# Substitutions in a nanobody against a MarR family regulator

The target was a DNA-binding transcriptional regulator of the MarR family, from Bacteroidota.

Target sequence: MKSNEFTIDYHLRSTWLAVQKMFNEQAAQFNSTMVMGFTLLSIDPKSGTPSTSLGPKMGIEPTSLSRTLKNLEERGLIARKPNPEDGRSVLIILTDEGLKMRDVSKQVVLKFNEAINEKITAEEMSIFLKVIQKVNSITSDKKLFNKNKEPQF

Starting nanobody (VHH), numbered sequentially along the chain: QVQLQESGGGLVQPGGSLRLSCAASGFALFIYDTSWVRQAPGEGREWVSSIEIFSGETFYAKSVKGRFTIARDNVKNTLYLLMDSLKSDDTAVYYCAKGHPRGGGELTSWGQGTQVTVSS

All structures and changes in binding were computational predictions, and none was confirmed by measurement.

1. The p.Phe30Asn + p.Asp33Thr variant showed reduced predicted binding to the target. In the starting binder's CDR1, Phe30 lay against target Met125 and Leu129, and Asp33 formed a salt bridge with target Lys106. The variant could not be placed reliably on the target. Losing the hydrophobic ring, the negative charge or both may have been responsible, and the starting design remained the baseline.

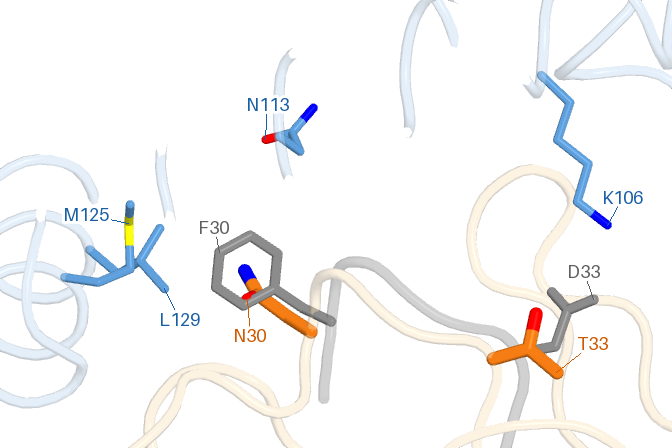
The p.Phe30Asn + p.Asp33Thr substitutions, with old side chains in gray, new ones in orange, and target Lys106, Asn113, Met125 and Leu129 in blue. Dashes in these pictures mark polar contacts in a single prediction; the description keeps to bonds found in a majority of the models.

2. What p.Glu57Ser did to predicted binding, relative to the baseline, was improve it. Glu57 in CDR2 had rested against Asp44 in a target loop, bringing like charges together. Serine stayed in contact with Asp44 and formed a hydrogen bond to it. The small, neutral hydroxyl probably replaced a repulsion with an attraction, and the substitution was carried forward.

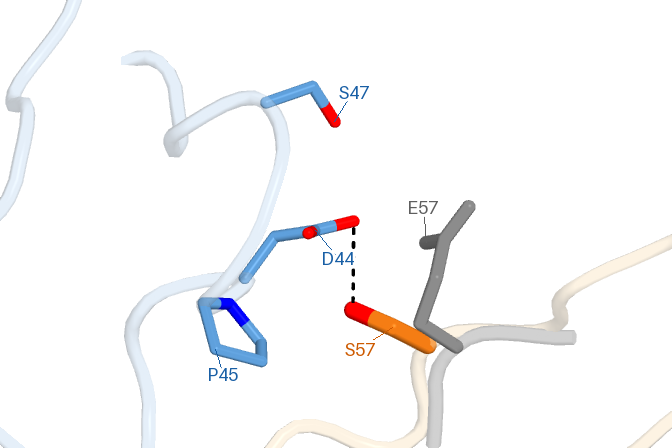
The p.Glu57Ser substitution, with target Asp44, Pro45 and Ser47.

3. Here is what p.Ala28Ile + p.Gly103Leu did to this binder: it raised the predicted affinity. Ala28 in CDR1 had only grazed target Asn117 and Met125, whereas isoleucine packed against both and against Ala122, with a backbone hydrogen bond to Asn117. In CDR3, Gly103 had lacked a lasting contact, while leucine reached target Pro45 and Lys46. Both larger side chains plausibly buried more nonpolar surface, although their contributions were not separated. Both joined Ser57 in the baseline.

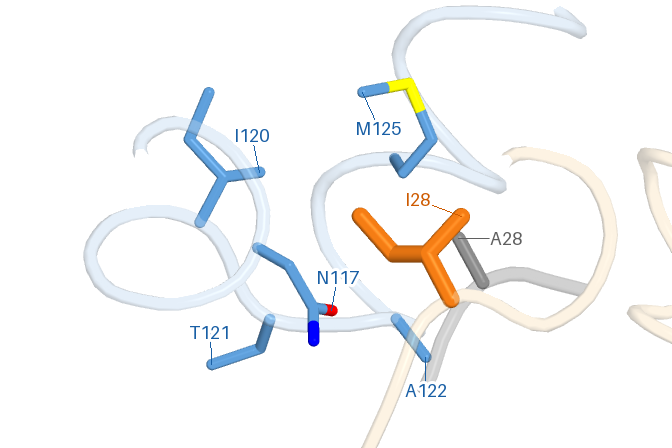
The p.Ala28Ile substitution, with target Asn117, Ile120, Thr121, Ala122 and Met125.

4. The annotation for p.Phe30Trp was affinity-neutral, as predicted against the baseline. Tryptophan in CDR1 lay on the same helical target residues as phenylalanine had, Met125 and Leu129. This hydrophobic patch apparently had room for a larger aromatic ring but offered nothing more in return. The baseline kept Phe30.

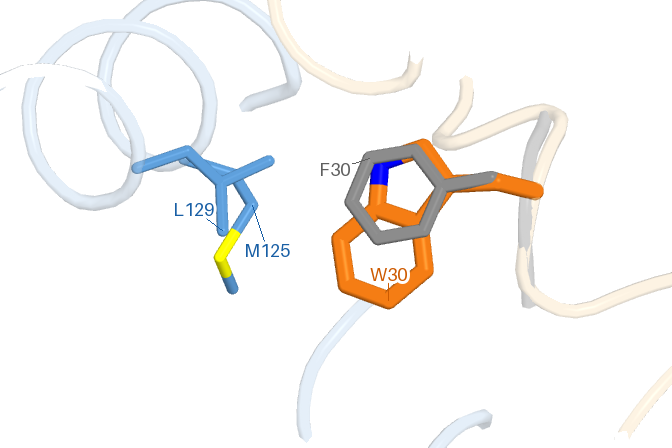
The p.Phe30Trp substitution, with target Met125 and Leu129.

5. The p.Phe30Arg variant was one to drop, as it was predicted to bind worse. Arginine still touched target Met125 but no longer Leu129. Nearby, binder Ile28 lost its backbone hydrogen bond to target Asn117 and its packing against Ala122 and Met125. A new hydrogen bond from binder Tyr32 to target Glu114 and a contact between binder Glu52 and target Pro45 did not compensate. A charge probably suited this nonpolar patch poorly and unsettled the neighbouring part of CDR1.

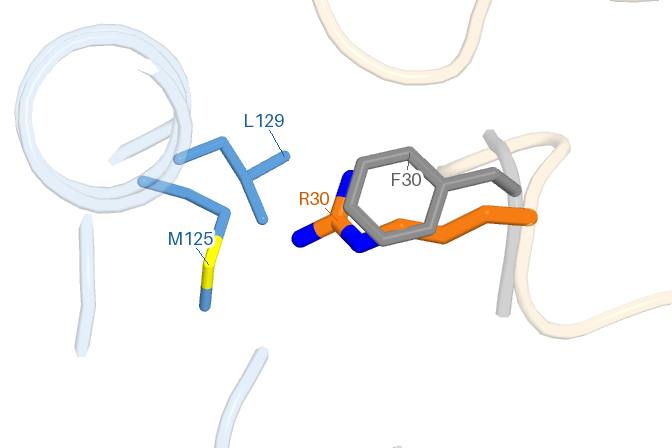
The p.Phe30Arg substitution, with target Met125 and Leu129.

6. Carrying p.Ile53Asp, the binder was predicted to attach far less firmly. Ile53 in CDR2 had made only glancing contact with target Lys106, and the variant yielded no dependable model of the complex. That light contact did not explain so large a loss, especially as an acid near a lysine might have seemed favorable. Isoleucine may instead have supported the shape of CDR2, and it was retained.

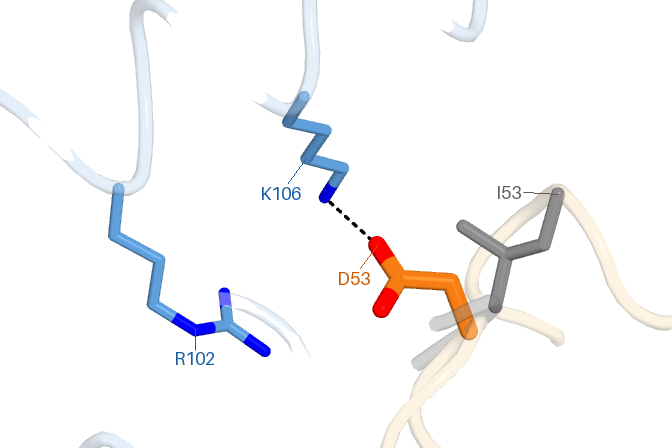
The p.Ile53Asp substitution, with target Arg102 and Lys106.

7. The p.Phe27Val variant showed essentially unchanged binding in the predictions. Phenylalanine at this CDR1 position brushed target Asn117 and Ala122, and valine did the same. The aromatic ring therefore seemed to add little that a smaller hydrophobic side chain could not supply. The substitution was not adopted.

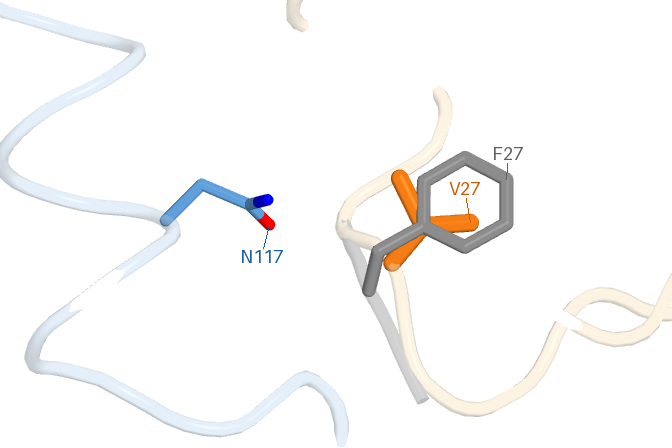
The p.Phe27Val substitution, with target Asn117.

8. What p.Tyr32His did to computed binding was essentially nothing. In the baseline, Tyr32 of CDR1 only skimmed Glu114 and Asn117 on a target helix, and the shorter histidine made no persistent contact at all. Giving up such marginal contacts apparently cost little. Tyr32 stayed in the baseline.

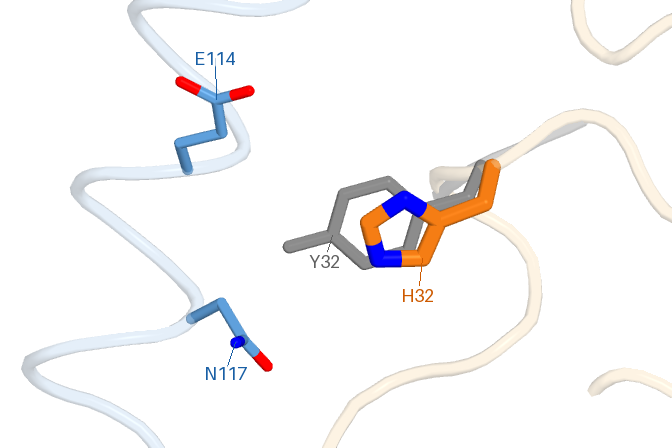
The p.Tyr32His substitution, with target Glu114 and Asn117.

9. Here is what p.Asp33Ile + p.Phe54Ile did: it sharply lowered the predicted affinity. Binder Asp33 had paired with target Lys106, while Phe54 in CDR2 had nestled against target Leu41, Lys106, Val109 and Leu110. With both replaced, no trustworthy binding arrangement emerged. Isoleucine could supply neither the charge nor the flat ring, but this trial could not show which mattered more. Neither substitution was kept.

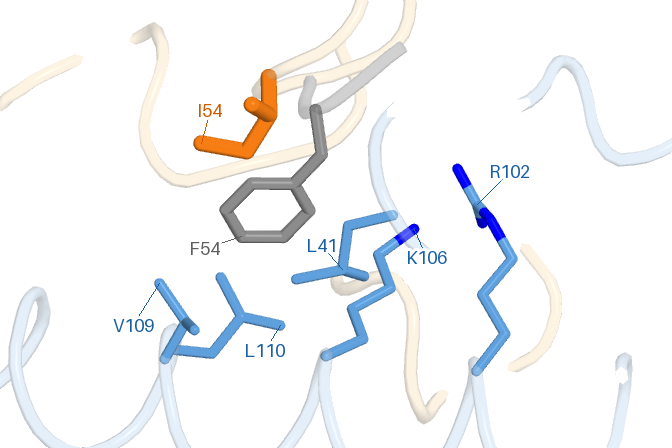
The p.Phe54Ile substitution, with the variant laid onto the earlier design's pose beside target Leu41, Arg102, Lys106, Val109 and Leu110.

10. The predicted annotation for p.Ile31Asn + p.Tyr32Gln was affinity-reducing. Ile31 in CDR1 had packed against target Asn113 and Asn117, whereas asparagine made only faint contact with those residues and Leu110. Binder Gln32 found no stable partner. Because histidine had been tolerated at position 32, looser packing at position 31 was the likelier cause, though the pair did not isolate it. The baseline stood.

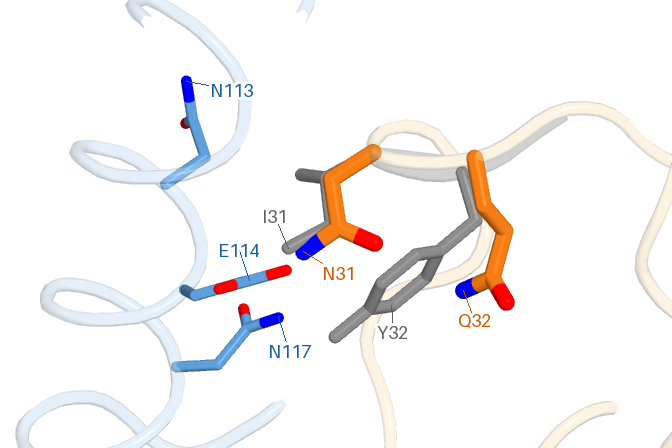
The p.Ile31Asn + p.Tyr32Gln substitutions, with target Asn113, Glu114 and Asn117.

11. The p.Ile31Thr + p.Ile53Arg variant was one to discard, with far worse predicted binding. It replaced the binder isoleucine that sat on target Asn113 and Asn117 and the one that grazed target Lys106. Its placement was too uncertain for new contacts to be read. Arginine may have been repelled by target Arg102 and Lys106, but aspartate at position 53 had also fared badly. Loss of hydrophobic bulk at either binder position was thus at least as plausible.

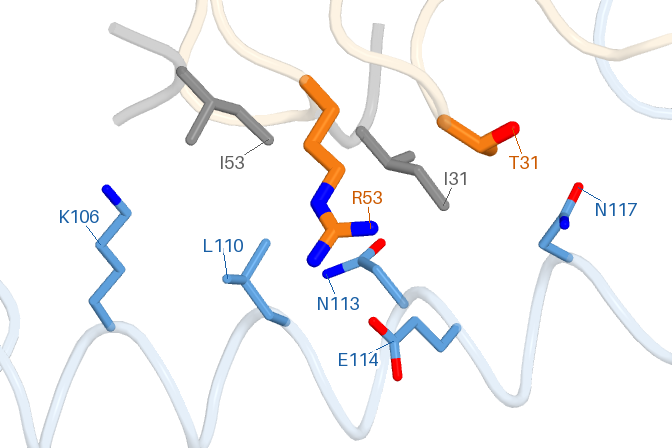
The p.Ile31Thr + p.Ile53Arg substitutions, with target Lys106, Leu110, Asn113, Glu114 and Asn117.

12. Carrying p.Asp33Leu, the binder was expected to hold the target far less firmly. The salt bridge to target Lys106 disappeared, and leucine made no sustained contact in its place. Binder Glu52 also lost its bridge to Lys106, while Ser57 and Leu103 lost packing against target Asp44 and Pro45, respectively. This single substitution suggested that the Asp33 carboxylate anchored the surrounding interface, and that its removal had contributed in trials 1 and 9. Asp33 was retained.

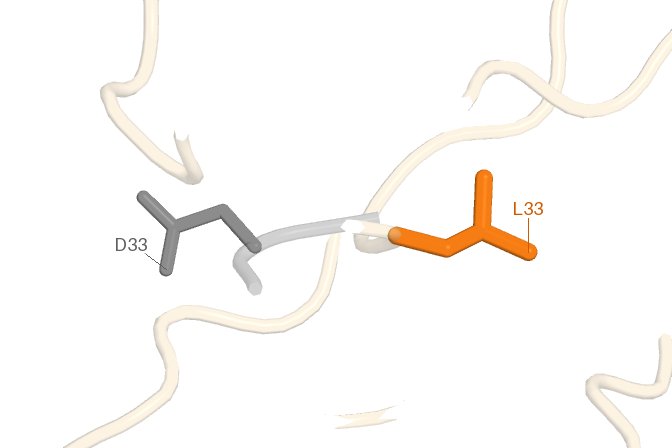
The p.Asp33Leu substitution, with the old binder laid onto the new pose and no target residue near enough to be drawn.

13. The p.Ser55Trp variant showed about the same modelled binding as the baseline. Ser55 in CDR2 had formed a backbone-to-backbone hydrogen bond with target Leu41 and a backbone hydrogen bond to target Lys57. Tryptophan instead lay against Lys57 and bonded to its backbone. Binder Tyr32 gained packing and a hydrogen bond with target Glu114, and binder Ile53 reached target Leu110. However, binder Ser57 let go of target Asp44, as did binder Leu103 of target Lys46. Gains and losses seemed to cancel, and Ser55 stayed.

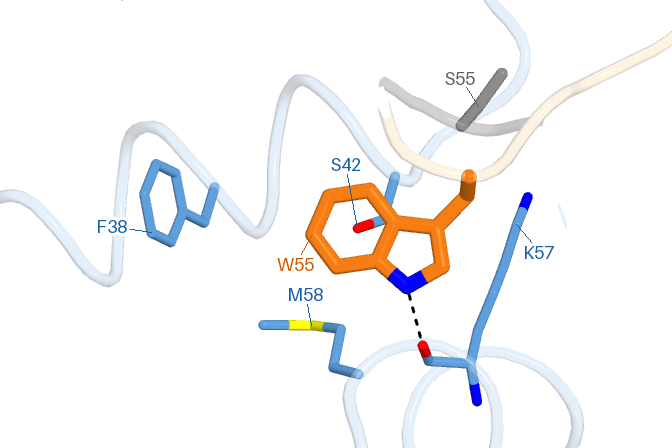
The p.Ser55Trp substitution, with the old binder laid onto the new pose beside target Phe38, Ser42, Lys57 and Met58.

14. What p.Ile31Ala did to predicted binding was reduce it greatly. The binder adopted a different pose, in which Ala31 met target Leu129 instead of the Asn113 and Asn117 that isoleucine had covered. Even polar helix residues offer a surface to pack against, and the bulk of isoleucine probably held CDR1 in register there. That reading also fitted the asparagine and threonine variants of trials 10 and 11. Ile31 was kept.

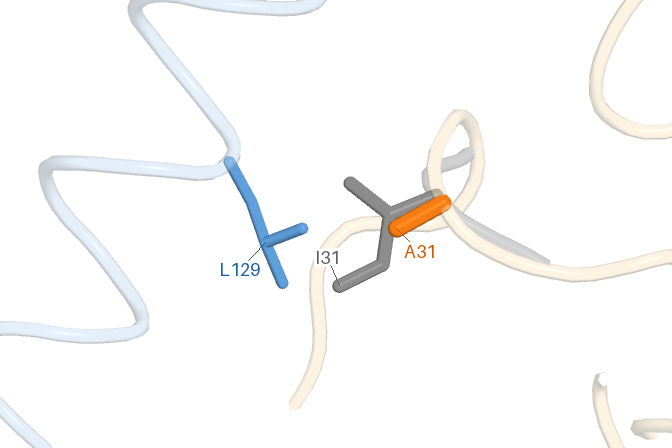
The p.Ile31Ala substitution, with the old binder laid onto the new pose beside target Leu129.

15. Here is what p.Phe54Leu + p.Ser55Gly did to this binder: it left the computed affinity about level. Of the target residues that Phe54 had covered, leucine merely brushed Val109, and glycine lost the hydrogen bonds to target Leu41 and Lys57. Binder Ser57 lost its hydrogen bond to target Asp44, and binder Leu103 its contact with target Lys46. New packing of binder Ile28 on target Ile120 and binder Ile53 on target Leu110 may have compensated. The ring at position 54 appeared dispensable, but the baseline was unchanged.

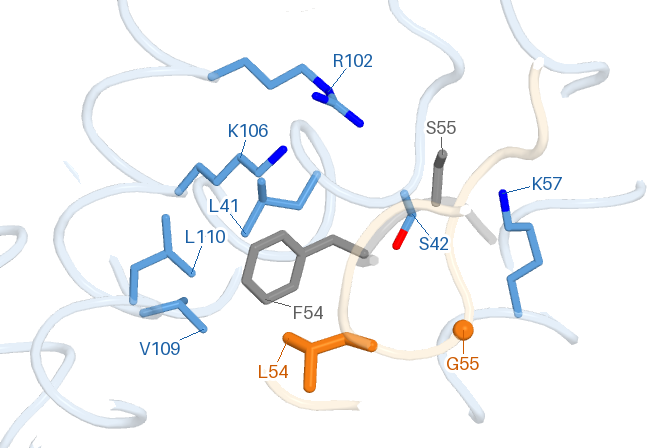
The p.Phe54Leu + p.Ser55Gly substitutions, with target Leu41, Ser42, Lys57, Arg102, Lys106, Val109 and Leu110.

16. The computed annotation for p.Phe30Met was affinity-neutral. Methionine did not maintain phenylalanine's contacts with target Met125 and Leu129, so that packing was apparently not essential. Taken with the tryptophan and arginine variants, this suggested that keeping binder position 30 nonpolar mattered more than its exact fit. Phe30 remained in the baseline.

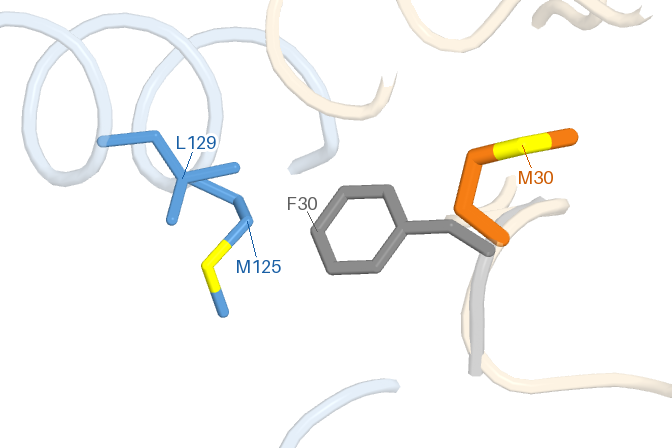
The p.Phe30Met substitution, with target Met125 and Leu129.

17. The p.Phe54Asp variant was a keeper, predicted to bind the target better. Aspartate gave up the packing against target Val109 and Leu110, kept contact with Leu41 and formed a salt bridge with Lys106. In CDR1, Ile31 gained contact with target Glu114, while Tyr32 settled against Leu110 and Glu114 and hydrogen-bonded to the latter. Alongside binder Asp33 and Glu52, another carboxylate probably matched this basic part of the target better than a ring had.

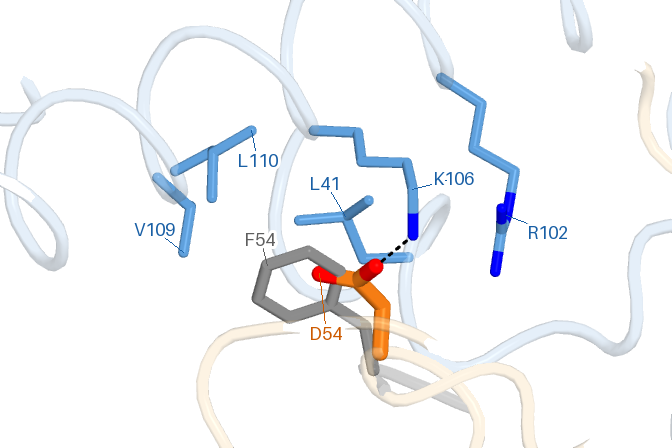
The p.Phe54Asp substitution, with target Leu41, Arg102, Lys106, Val109 and Leu110.

The best design overall carried p.Ala28Ile + p.Phe54Asp + p.Glu57Ser + p.Gly103Leu. It was predicted to bind far better than the starting design, and its interface was modelled with confidence.

Final sequence: QVQLQESGGGLVQPGGSLRLSCAASGFILFIYDTSWVRQAPGEGREWVSSIEIDSGSTFYAKSVKGRFTIARDNVKNTLYLLMDSLKSDDTAVYYCAKGHPRLGGELTSWGQGTQVTVSS

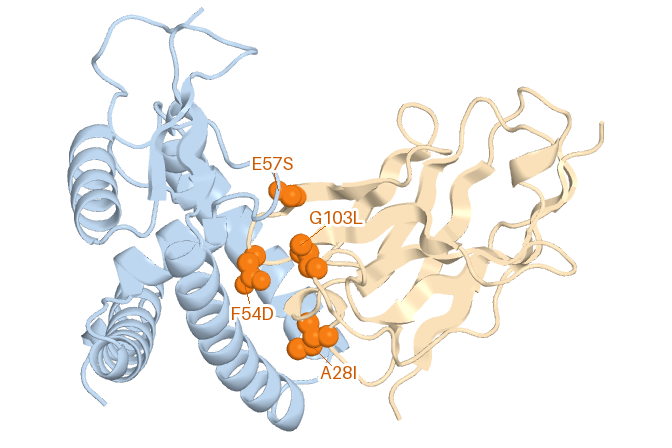
The whole final complex, with the target in pale blue, the binder in pale orange and the side chains that differ from the start as orange spheres.

The predictions favored a binder that matched the target's local charge. Acidic side chains at binder positions 33, 52 and 54 all paired with target Lys106, and Glu52 also reached Arg102. Opposite target Asp44, position 57 did better with a small, neutral hydrogen-bonding side chain than with an acid.

They also favored branched hydrophobic side chains: Ile31 against the target helix at Asn113, Glu114 and Asn117, and Ile53 despite its slight direct contact. Binder Ile28, on target Asn117, Ala122 and Met125, and binder Leu103, on target Pro45 and Lys46, helped when introduced together. Position 30 accepted phenylalanine, tryptophan or methionine, and positions 27, 32 and 55 tolerated the single substitutions tried without benefit. By these predictions, the things to avoid in the binder were losing the acid at 33, shrinking Ile31, placing a charge at 30 or 53, and setting an acid at 57 beside target Asp44.